User: The target is an MmcQ-like protein from Bacteroidota.

Target sequence: MDLCERLPYAEECFPFNEETLVYKIGGKMFALIPLEKNGIIILKHSSESIEELKESHHGISEPAYLSKNHWIQVNTKRHGLHRHIKDWVEMSYNLVVAGLPKKEQQKYLA

Starting antibody Fv, numbered sequentially along each chain: VH: QVQLQESGPGLVAPSQSLSITCTVSGFSLTVYAVNWVRQPPGKGLEWLGMIASFGSTYYNSALKSRLSISKDNSKSQVFLKMNSLHTDDTARYYCAREYNEALDYWGQGTTLTVSS VL: DIVLTQSPASLSASVGETVTITCRASGNVYNELAWYQQKQGKSPQLLVYSASSLLDGVPSRFSGSGSGTQYSLKINSLQPEDFGSYYCQHAYSDVSTFGGGTKLEIK

Predicted starting complex, target first:
């Protein structure tokens, strides 16, 4: 997603194979794009609100291979979600940054 | 219980600015987007804009230059500001919670009259 | 911006009749379309989201359908409480718009 490339210090890679694009910050994943699954992005989300978020958006589901308590799968083919996807990507990025050692957090906070 | 309540000035002179506050309860602004909609007397609904969970904003194309939406998550408040008011801005102003890209809970609305 | 055209603008019907209100979009809205009811002097109330999903608590005599640029709200067996104004809304693009409304009156 172009949104992931616009986040400060985001790194892209293919850590599993050429089929899944991963964006990292501080060595930690914040977005996964399975390239063979059209329109899917997987993002980290707060465990406190993840169930309510899934109930409030039909385009959000549980990811197959990541913790359902911390990650959401977003179907971006639902065109109405693009007013939200930027915010969900930024939330995922910020959650990952907040989980880094405090010293490293300084590098990624503007 | 989900509730939204708008609070605004009621009467404002032309060319002045409008500020309306939407106070919400029963849901978190960090999860739900909030939209603003107005309705001139005897007319239909007009979408004004929205603020998403992390603060991204989107606006009605015709009003974009005059509108600003912001929020304070800790106070459970969403703010609508409109500059350079005209008499055509006379309407009932609503805030509403977004659910599945639709508006499931609405405030009762607050009436703005723009008059000399 | 996508323009929504509702028809008819007004409609008279009797209790027990079935009515259909249509909403035509100037471009594909990909089922990101909602229907609202507004009674005189009250706030709008959501009936249908995502073109055909009925909000919990809305009577089953209401149904939404359509795709692409053509959408409909059907009300089976009208009840006295169903009279009022109806609006469609799309949420497909950055800018959302409402249809012009349909006033449903008792005959």
């Amino acid at each position: 997603m172009d949104l992931c490339e616009r986040l400060p210090y985001a790194e892209e890679c293919f850590p599993f194979n050429e089929e899944t694009l991963v964006y990292k910050i501080g060595g930690k994943m914040f977005a996964l794009i399975p390239l063979e699954k059209n329109g899917i992005i997987i993002l980290k989300h707060s465990s406190e609100s993840i169930e309510e978020l899934k109930e409030s958006h039909h385009g959000i589901s549980e990811p197959a291979y990541l913790s359902k308590n911390h990650w959401i799968q977003v179907n971006t083919k639902r065109h109405g979600l693009h007013r939200h996807i930027k915010d969900w990507v930024e939330m995922s990025y910020n959650l990952v940054v907040a989980g880094l050692p405090k010293k490293e957090q300084q590098k990624y906070l503007a | 219980q989900v509730q939204l309540q708008e609070s605004g000035p009621g009467l404002v002179a032309p060319s002045q600015s409008l500020s309306i506050t939407c106070t919400v309860s029963g849901f978190s602004l960090t999860v739900y987007a909030v939209n603003w909609v107005r309705q001139p007397p005897g007319k239909g609904l007009e979408w004004l804009g929205m603020i998403a969970s992390f603060g991204s904003t989107y606006y009605n194309s015709a009003l974009k230059s005059r509108l600003s939406i912001s929020k304070d998550n800790s106070k459970s408040q969403v703010f609508l500001k409109m500059n350079s008011l005209h008499t055509d801005d006379t309407a009932r102003y609503y805030c509403a919670r977004e659910y599945n890209e639709a508006l499931d809970y609405w405030g009762q609305g607050t009436t703005l009259t723009v008059s000399s | 911006d996508i323009v929504l055209t509702q028809s008819p603008a007004s409609l008279s019907a009797s209790v027990g009749e079935t009515v259909t209100i249509t909403c035509r979009a100037s471009g594909n809205v990909y089922n990101e379309l909602a229907w609202y009811q507004q009674k005189q002097g009250k706030s709008p109330q959501l009936l249908v989201y995502s073109a055909s999903s009925l909000l919990d608590g809305v009577p089953s005599r209401f149904s939404g359908s359509g795709s692409g640029t053509q959408y409909s709200l059907k009300i089976n067996s009208l009840q006295p409480e169903d009279f009022g104004s109806y609006y469609c809304q799309h949420a497909y693009s950055d800018v959302s718009t409402f249809g012009g409304g349909t006033k449903l009156e008792i005959k």

Every structure and effect discussed here is computed rather than measured. What does VH valine 31 to histidine do?

Expert: Predicted affinity falls. In CDR-H1, Val31 rests against target Leu53, whereas histidine lies against target Ser49 and hydrogen-bonds to Glu52. The polar contacts seem a poor trade for a hydrophobic one.

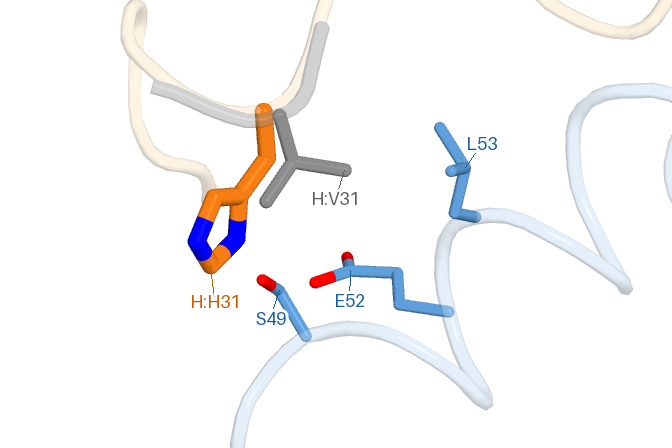
VH valine 31 to histidine, with the old side chain gray, the new one orange, and target Ser49, Glu52 and Leu53 blue. In every panel, a dashed line is a polar contact in that particular model; the description keeps to bonds found in a majority of the models.

User: What about VH serine 53 to aspartate?

Expert: Predicted affinity holds steady. This CDR-H2 serine only grazes target Asp87 and Trp88. Aspartate gains a hydrogen bond to Trp88 but brings its negative charge near Asp87, so the two effects may cancel.

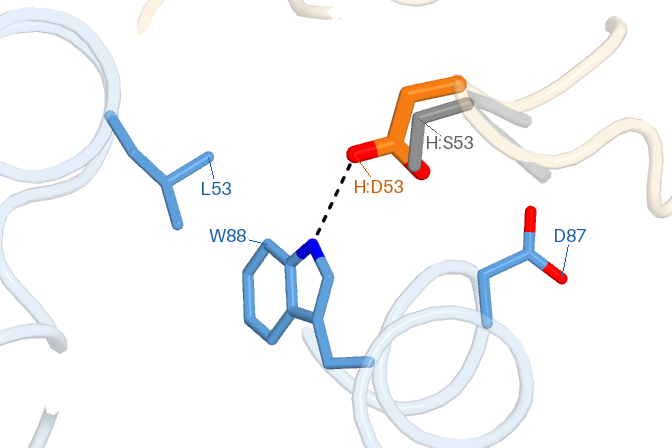
VH serine 53 to aspartate, with target Leu53, Asp87 and Trp88.

User: And VL glutamate 32 to tyrosine?

Expert: The predicted effect is negative. The CDR-L1 glutamate forms a salt bridge with target Arg78. Tyrosine substitutes hydrogen bonds and packing, and VH Glu101 also loses its bridge to that arginine. Leaving Arg78 without either charged partner may be the cost.

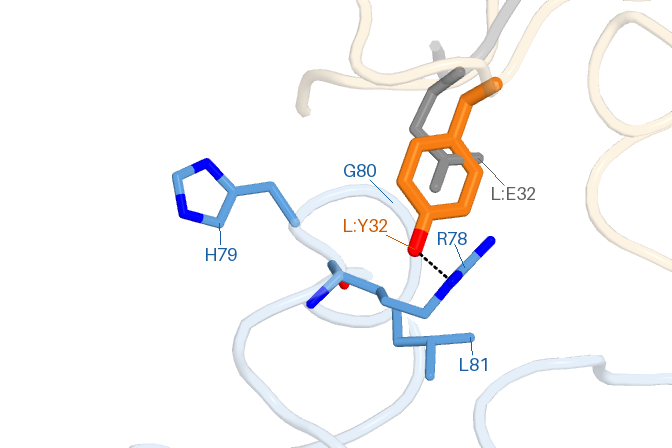
VL glutamate 32 to tyrosine, with target Arg78, His79, Gly80 and Leu81.

User: How does VH methionine 50 to aspartate fare?

Expert: Predicted affinity falls sharply. Met50, in CDR-H2, lies against target Arg83. The variant cannot be placed reliably on the target, so its contacts are unknown. A short carboxylate probably cannot replace methionine's packing, despite the opposite charge nearby.

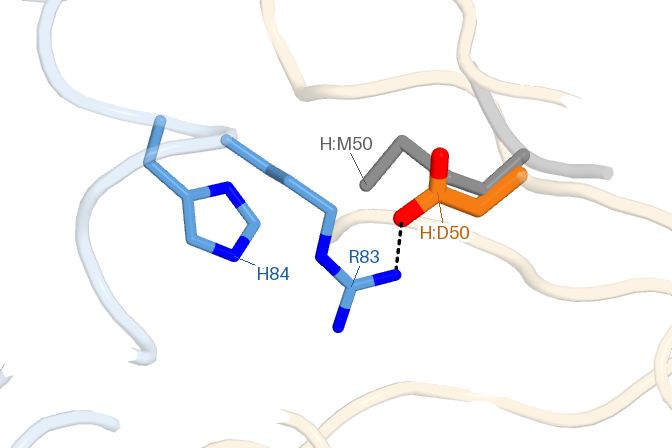
VH methionine 50 to aspartate, with target Arg83 and His84.

User: What happens with VL serine 53 to asparagine?

Expert: The predicted effect is neutral. The CDR-L2 serine brushes target His58 and asparagine makes no consistent contact, so little seems to be at stake.

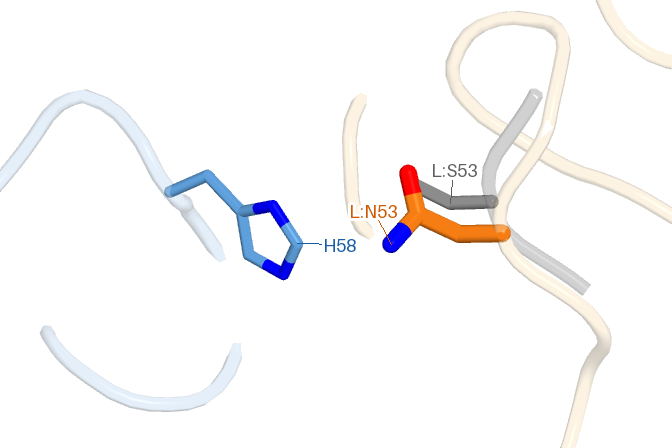
VL serine 53 to asparagine, with target His58.

User: And VH tyrosine 58 to aspartate?

Expert: The predicted effect is strongly negative. This CDR-H2 ring sits against target Arg83, and with aspartate no reliable arrangement of the complex emerges. Aromatic faces suit arginine's flat, charged end, so losing the ring is a plausible cause.

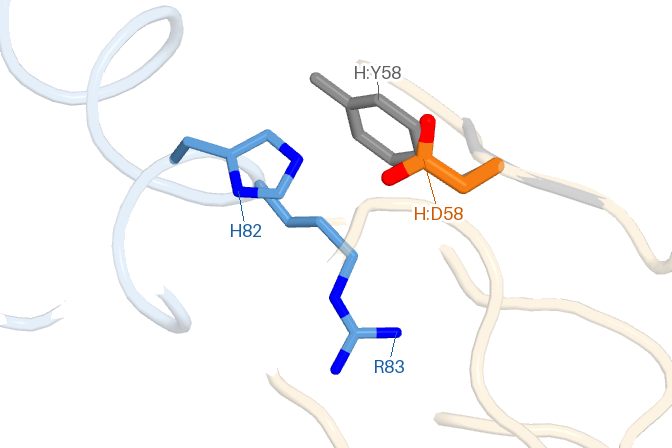
VH tyrosine 58 to aspartate, overlaid on the earlier design's pose, with target His82 and Arg83.

User: What about VL serine 53 to glycine?

Expert: Predicted affinity is essentially unchanged. The faint contact with target His58 disappears, as does the salt bridge from VH Glu101 to target Arg78. Together with the asparagine variant, this suggests the serine is dispensable.

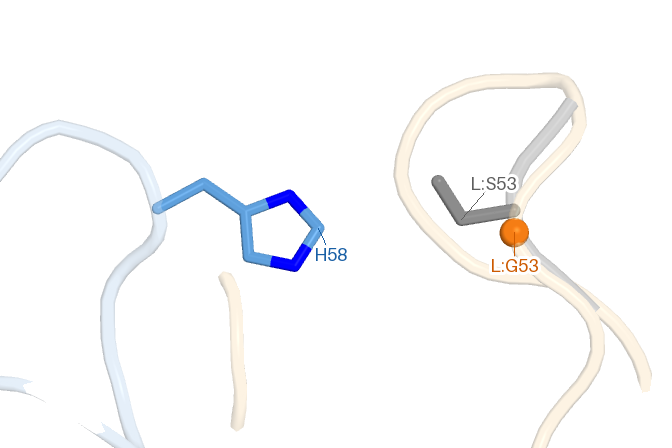
VL serine 53 to glycine, with target His58.

User: What does VH glutamate 98 to leucine do?

Expert: Predicted affinity falls. In CDR-H3, glutamate hydrogen-bonds to target His84, while leucine hardly reaches it or Arg83. Other contacts rearrange, with VH Glu101 switching its salt bridge from target Arg78 to Arg83, but apparently do not make up for the lost bond.

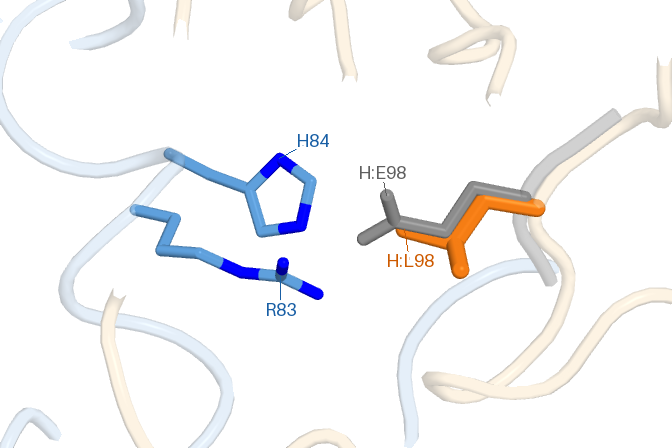
VH glutamate 98 to leucine, with target Arg83 and His84.

User: And VH asparagine 35 to histidine?

Expert: Predicted affinity rises, and this variant replaces the starting design as the incumbent. Both CDR-H1 side chains merely graze target Arg83, and VH Glu101 loses its salt bridge to target Arg78. The contacts do not explain the gain.

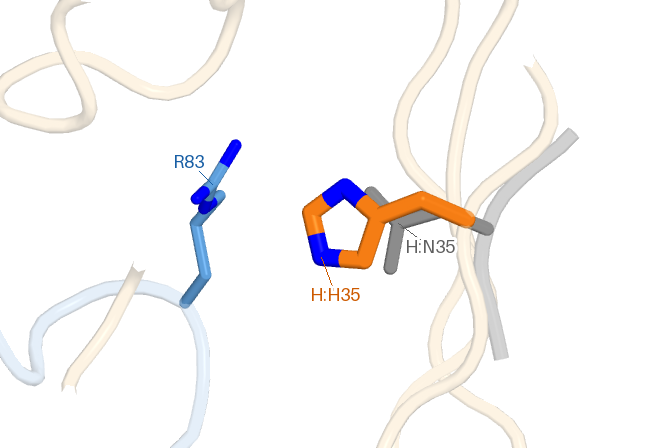
VH asparagine 35 to histidine, with target Arg83.

User: What does VH tyrosine 58 to aspartate do on this incumbent?

Expert: Again predicted affinity falls steeply. Packing against target Arg83 dwindles to a marginal contact, with no salt bridge in return. VH Gly55 and Ser56 lose their backbone hydrogen bonds to target Asp87, suggesting the ring helps seat the whole loop.

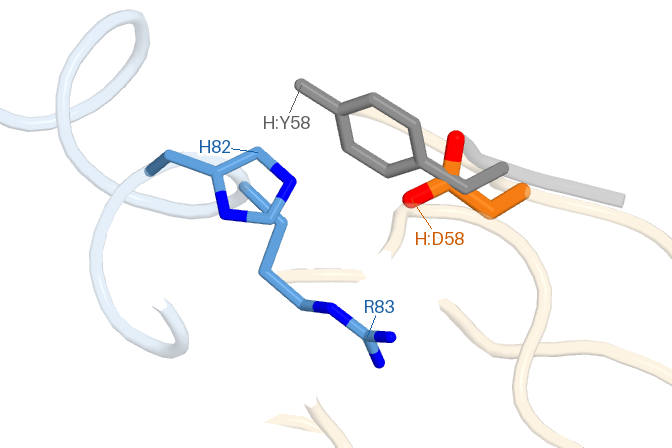
VH tyrosine 58 to aspartate, with target His82 and Arg83.

User: How about VL serine 96 to aspartate?

Expert: The predicted effect is neutral, so the incumbent stays. Where the CDR-L3 serine scarcely meets target Arg83, aspartate forms a salt bridge. The cost of stripping water from the charges may offset their attraction.

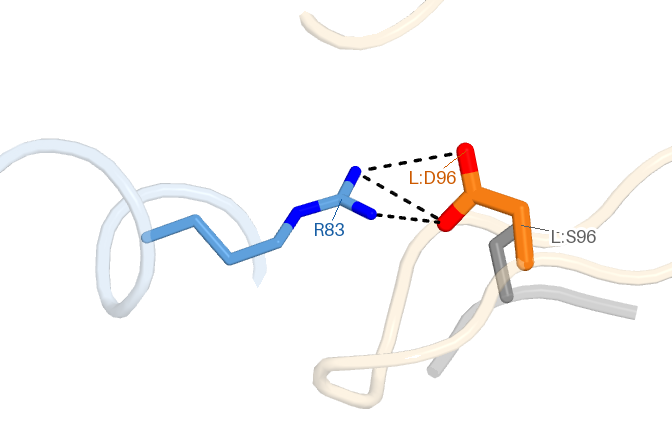
VL serine 96 to aspartate, with target Arg83.

User: And VH tyrosine 32 to tryptophan?

Expert: The predicted effect is positive, and the edit is kept. In CDR-H1, tyrosine lies against target Glu52 and Ser56. Tryptophan retains both contacts, reaches Glu55 and hydrogen-bonds to Glu52, so the larger ring probably covers this helix better. The salt bridge from VH Glu101 to target Arg78 also returns.

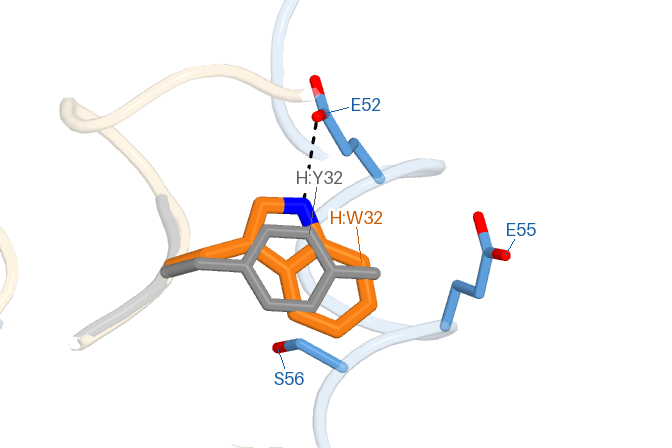
VH tyrosine 32 to tryptophan, with target Glu52, Glu55 and Ser56.

User: What about VH tyrosine 58 to tryptophan?

Expert: Predicted affinity rises, making this the incumbent. Tryptophan preserves tyrosine's packing against target Arg83 and adds a hydrogen bond to its backbone. The backbone of VL Ser93 also bonds to that arginine. Given the aspartate variants, a broad aromatic face seems to suit this position better than a complementary charge.

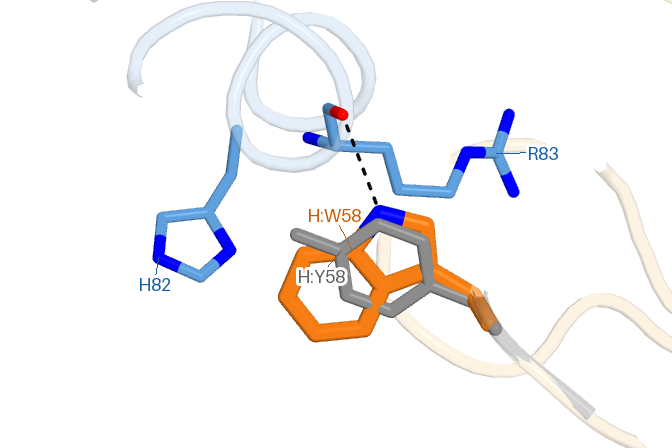
VH tyrosine 58 to tryptophan, with target His82 and Arg83.

User: How does VL tyrosine 49 to valine fare?

Expert: Predicted affinity barely moves, and the edit is not kept. The framework tyrosine leans on target His58, while valine has no lasting contact. A new hydrogen bond from VH Asn100 to that histidine may compensate.

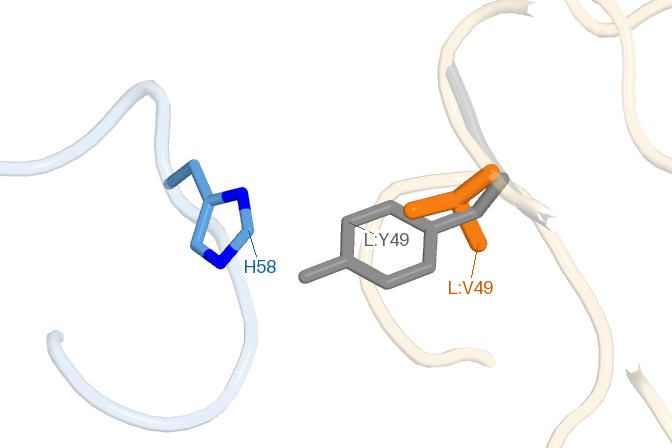
VL tyrosine 49 to valine, with target His58.

User: And VH serine 53 to proline?

Expert: The predicted effect is negative. In the incumbent, the serine's backbone hydrogen-bonds to target Asp87. Proline has no amide hydrogen to donate and only skims target His84. VH Phe54 and Gly55 also lose their backbone bonds to Asp87, so proline probably disturbs the loop's hold on that carboxylate.

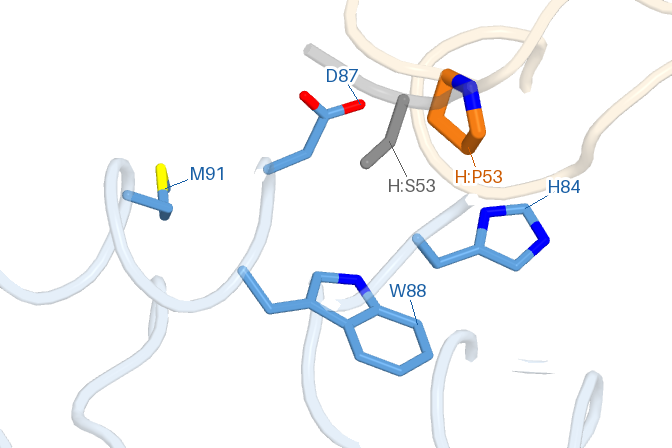
VH serine 53 to proline, with target His84, Asp87, Trp88 and Met91.

User: What does VH phenylalanine 27 to leucine do?

Expert: Predicted affinity stays level, and the incumbent stands. Either CDR-H1 side chain makes only glancing contact with target Glu52, consistent with a peripheral position.

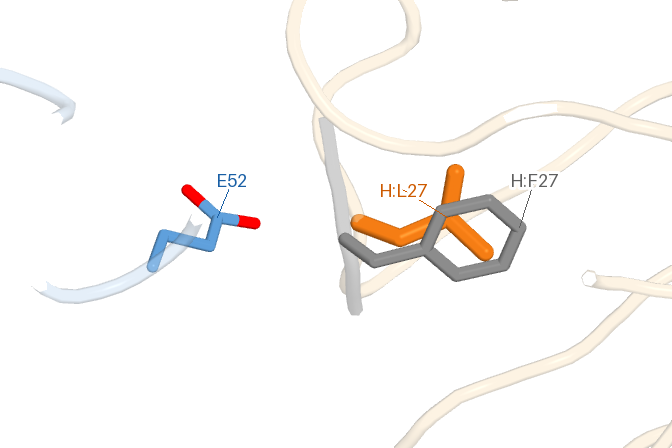
VH phenylalanine 27 to leucine, with target Glu52.

User: What about VH phenylalanine 54 to aspartate?

Expert: There is a large fall in predicted affinity. The CDR-H2 ring covers target Asp87, Glu90 and Met91 along a helix. Aspartate touches only Asp87, placing like charges together, and the backbone bonds from VH residues 53 to 56 to that residue vanish. Lost packing and repulsion probably both contribute.

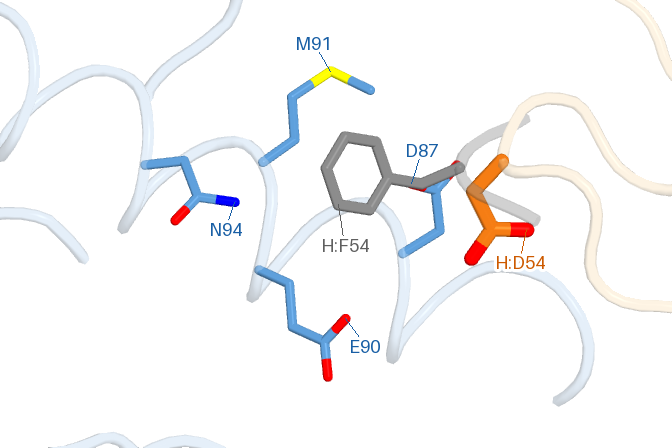
VH phenylalanine 54 to aspartate, with target Asp87, Glu90, Met91 and Asn94.

User: And VH histidine 35 to asparagine?

Expert: This reversal has a negative predicted effect, so histidine stays. Its slight contact with target Arg83 goes, VH Glu98 stops packing against target His57, and VL Glu32 loses a hydrogen bond to target His79. Histidine may help indirectly by supporting neighboring loops.

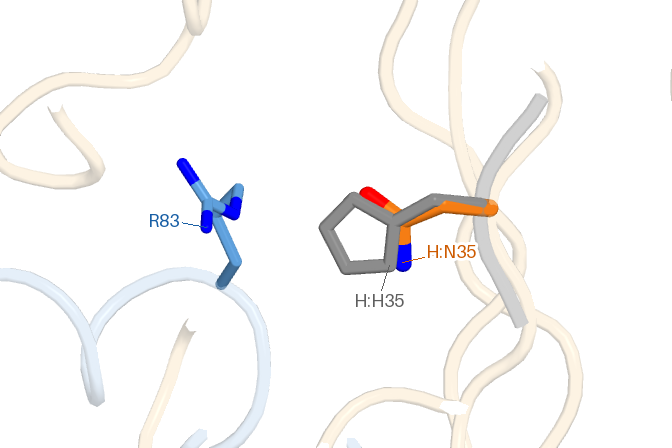
VH histidine 35 to asparagine, with target Arg83.

User: Which design is best overall?

Expert: The incumbent, whose predicted affinity is far above the starting design's and whose interface is modelled with confidence. It carries three VH edits: asparagine 35 to histidine, tyrosine 32 to tryptophan and tyrosine 58 to tryptophan.

Final sequence: VH: QVQLQESGPGLVAPSQSLSITCTVSGFSLTVWAVHWVRQPPGKGLEWLGMIASFGSTWYNSALKSRLSISKDNSKSQVFLKMNSLHTDDTARYYCAREYNEALDYWGQGTTLTVSS VL: DIVLTQSPASLSASVGETVTITCRASGNVYNELAWYQQKQGKSPQLLVYSASSLLDGVPSRFSGSGSGTQYSLKINSLQPEDFGSYYCQHAYSDVSTFGGGTKLEIK

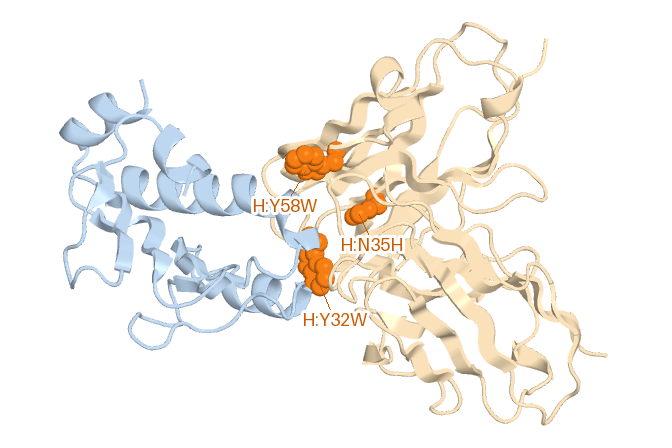
The final complex, with the target pale blue, the binder pale orange and the side chains that differ from the start as orange spheres.

User: What does this target want from a binder?

Expert: The predictions favor large aromatic or nonpolar side chains against its helices: VH Trp32 over target Glu52, Glu55 and Ser56, VH Phe54 over target Asp87, Glu90 and Met91, and VH Met50 and Trp58 against target Arg83. They also favor VH Val31 beside target Leu53 and, for less clear reasons, VH His35.

The preferred polar contacts are VH Glu98 with target His84, VL Glu32 with the target loop from Arg78 to Gly80, and the backbone of VH residues 53 to 56 with target Asp87. VH 27 and VL 49, 53 and 96 tolerate the edits tried.

The predictions argue against proline at VH 53, against swapping those two glutamates for bulky uncharged residues, and above all against aspartate at VH 50, 54 or 58, even where a target arginine lies next to it.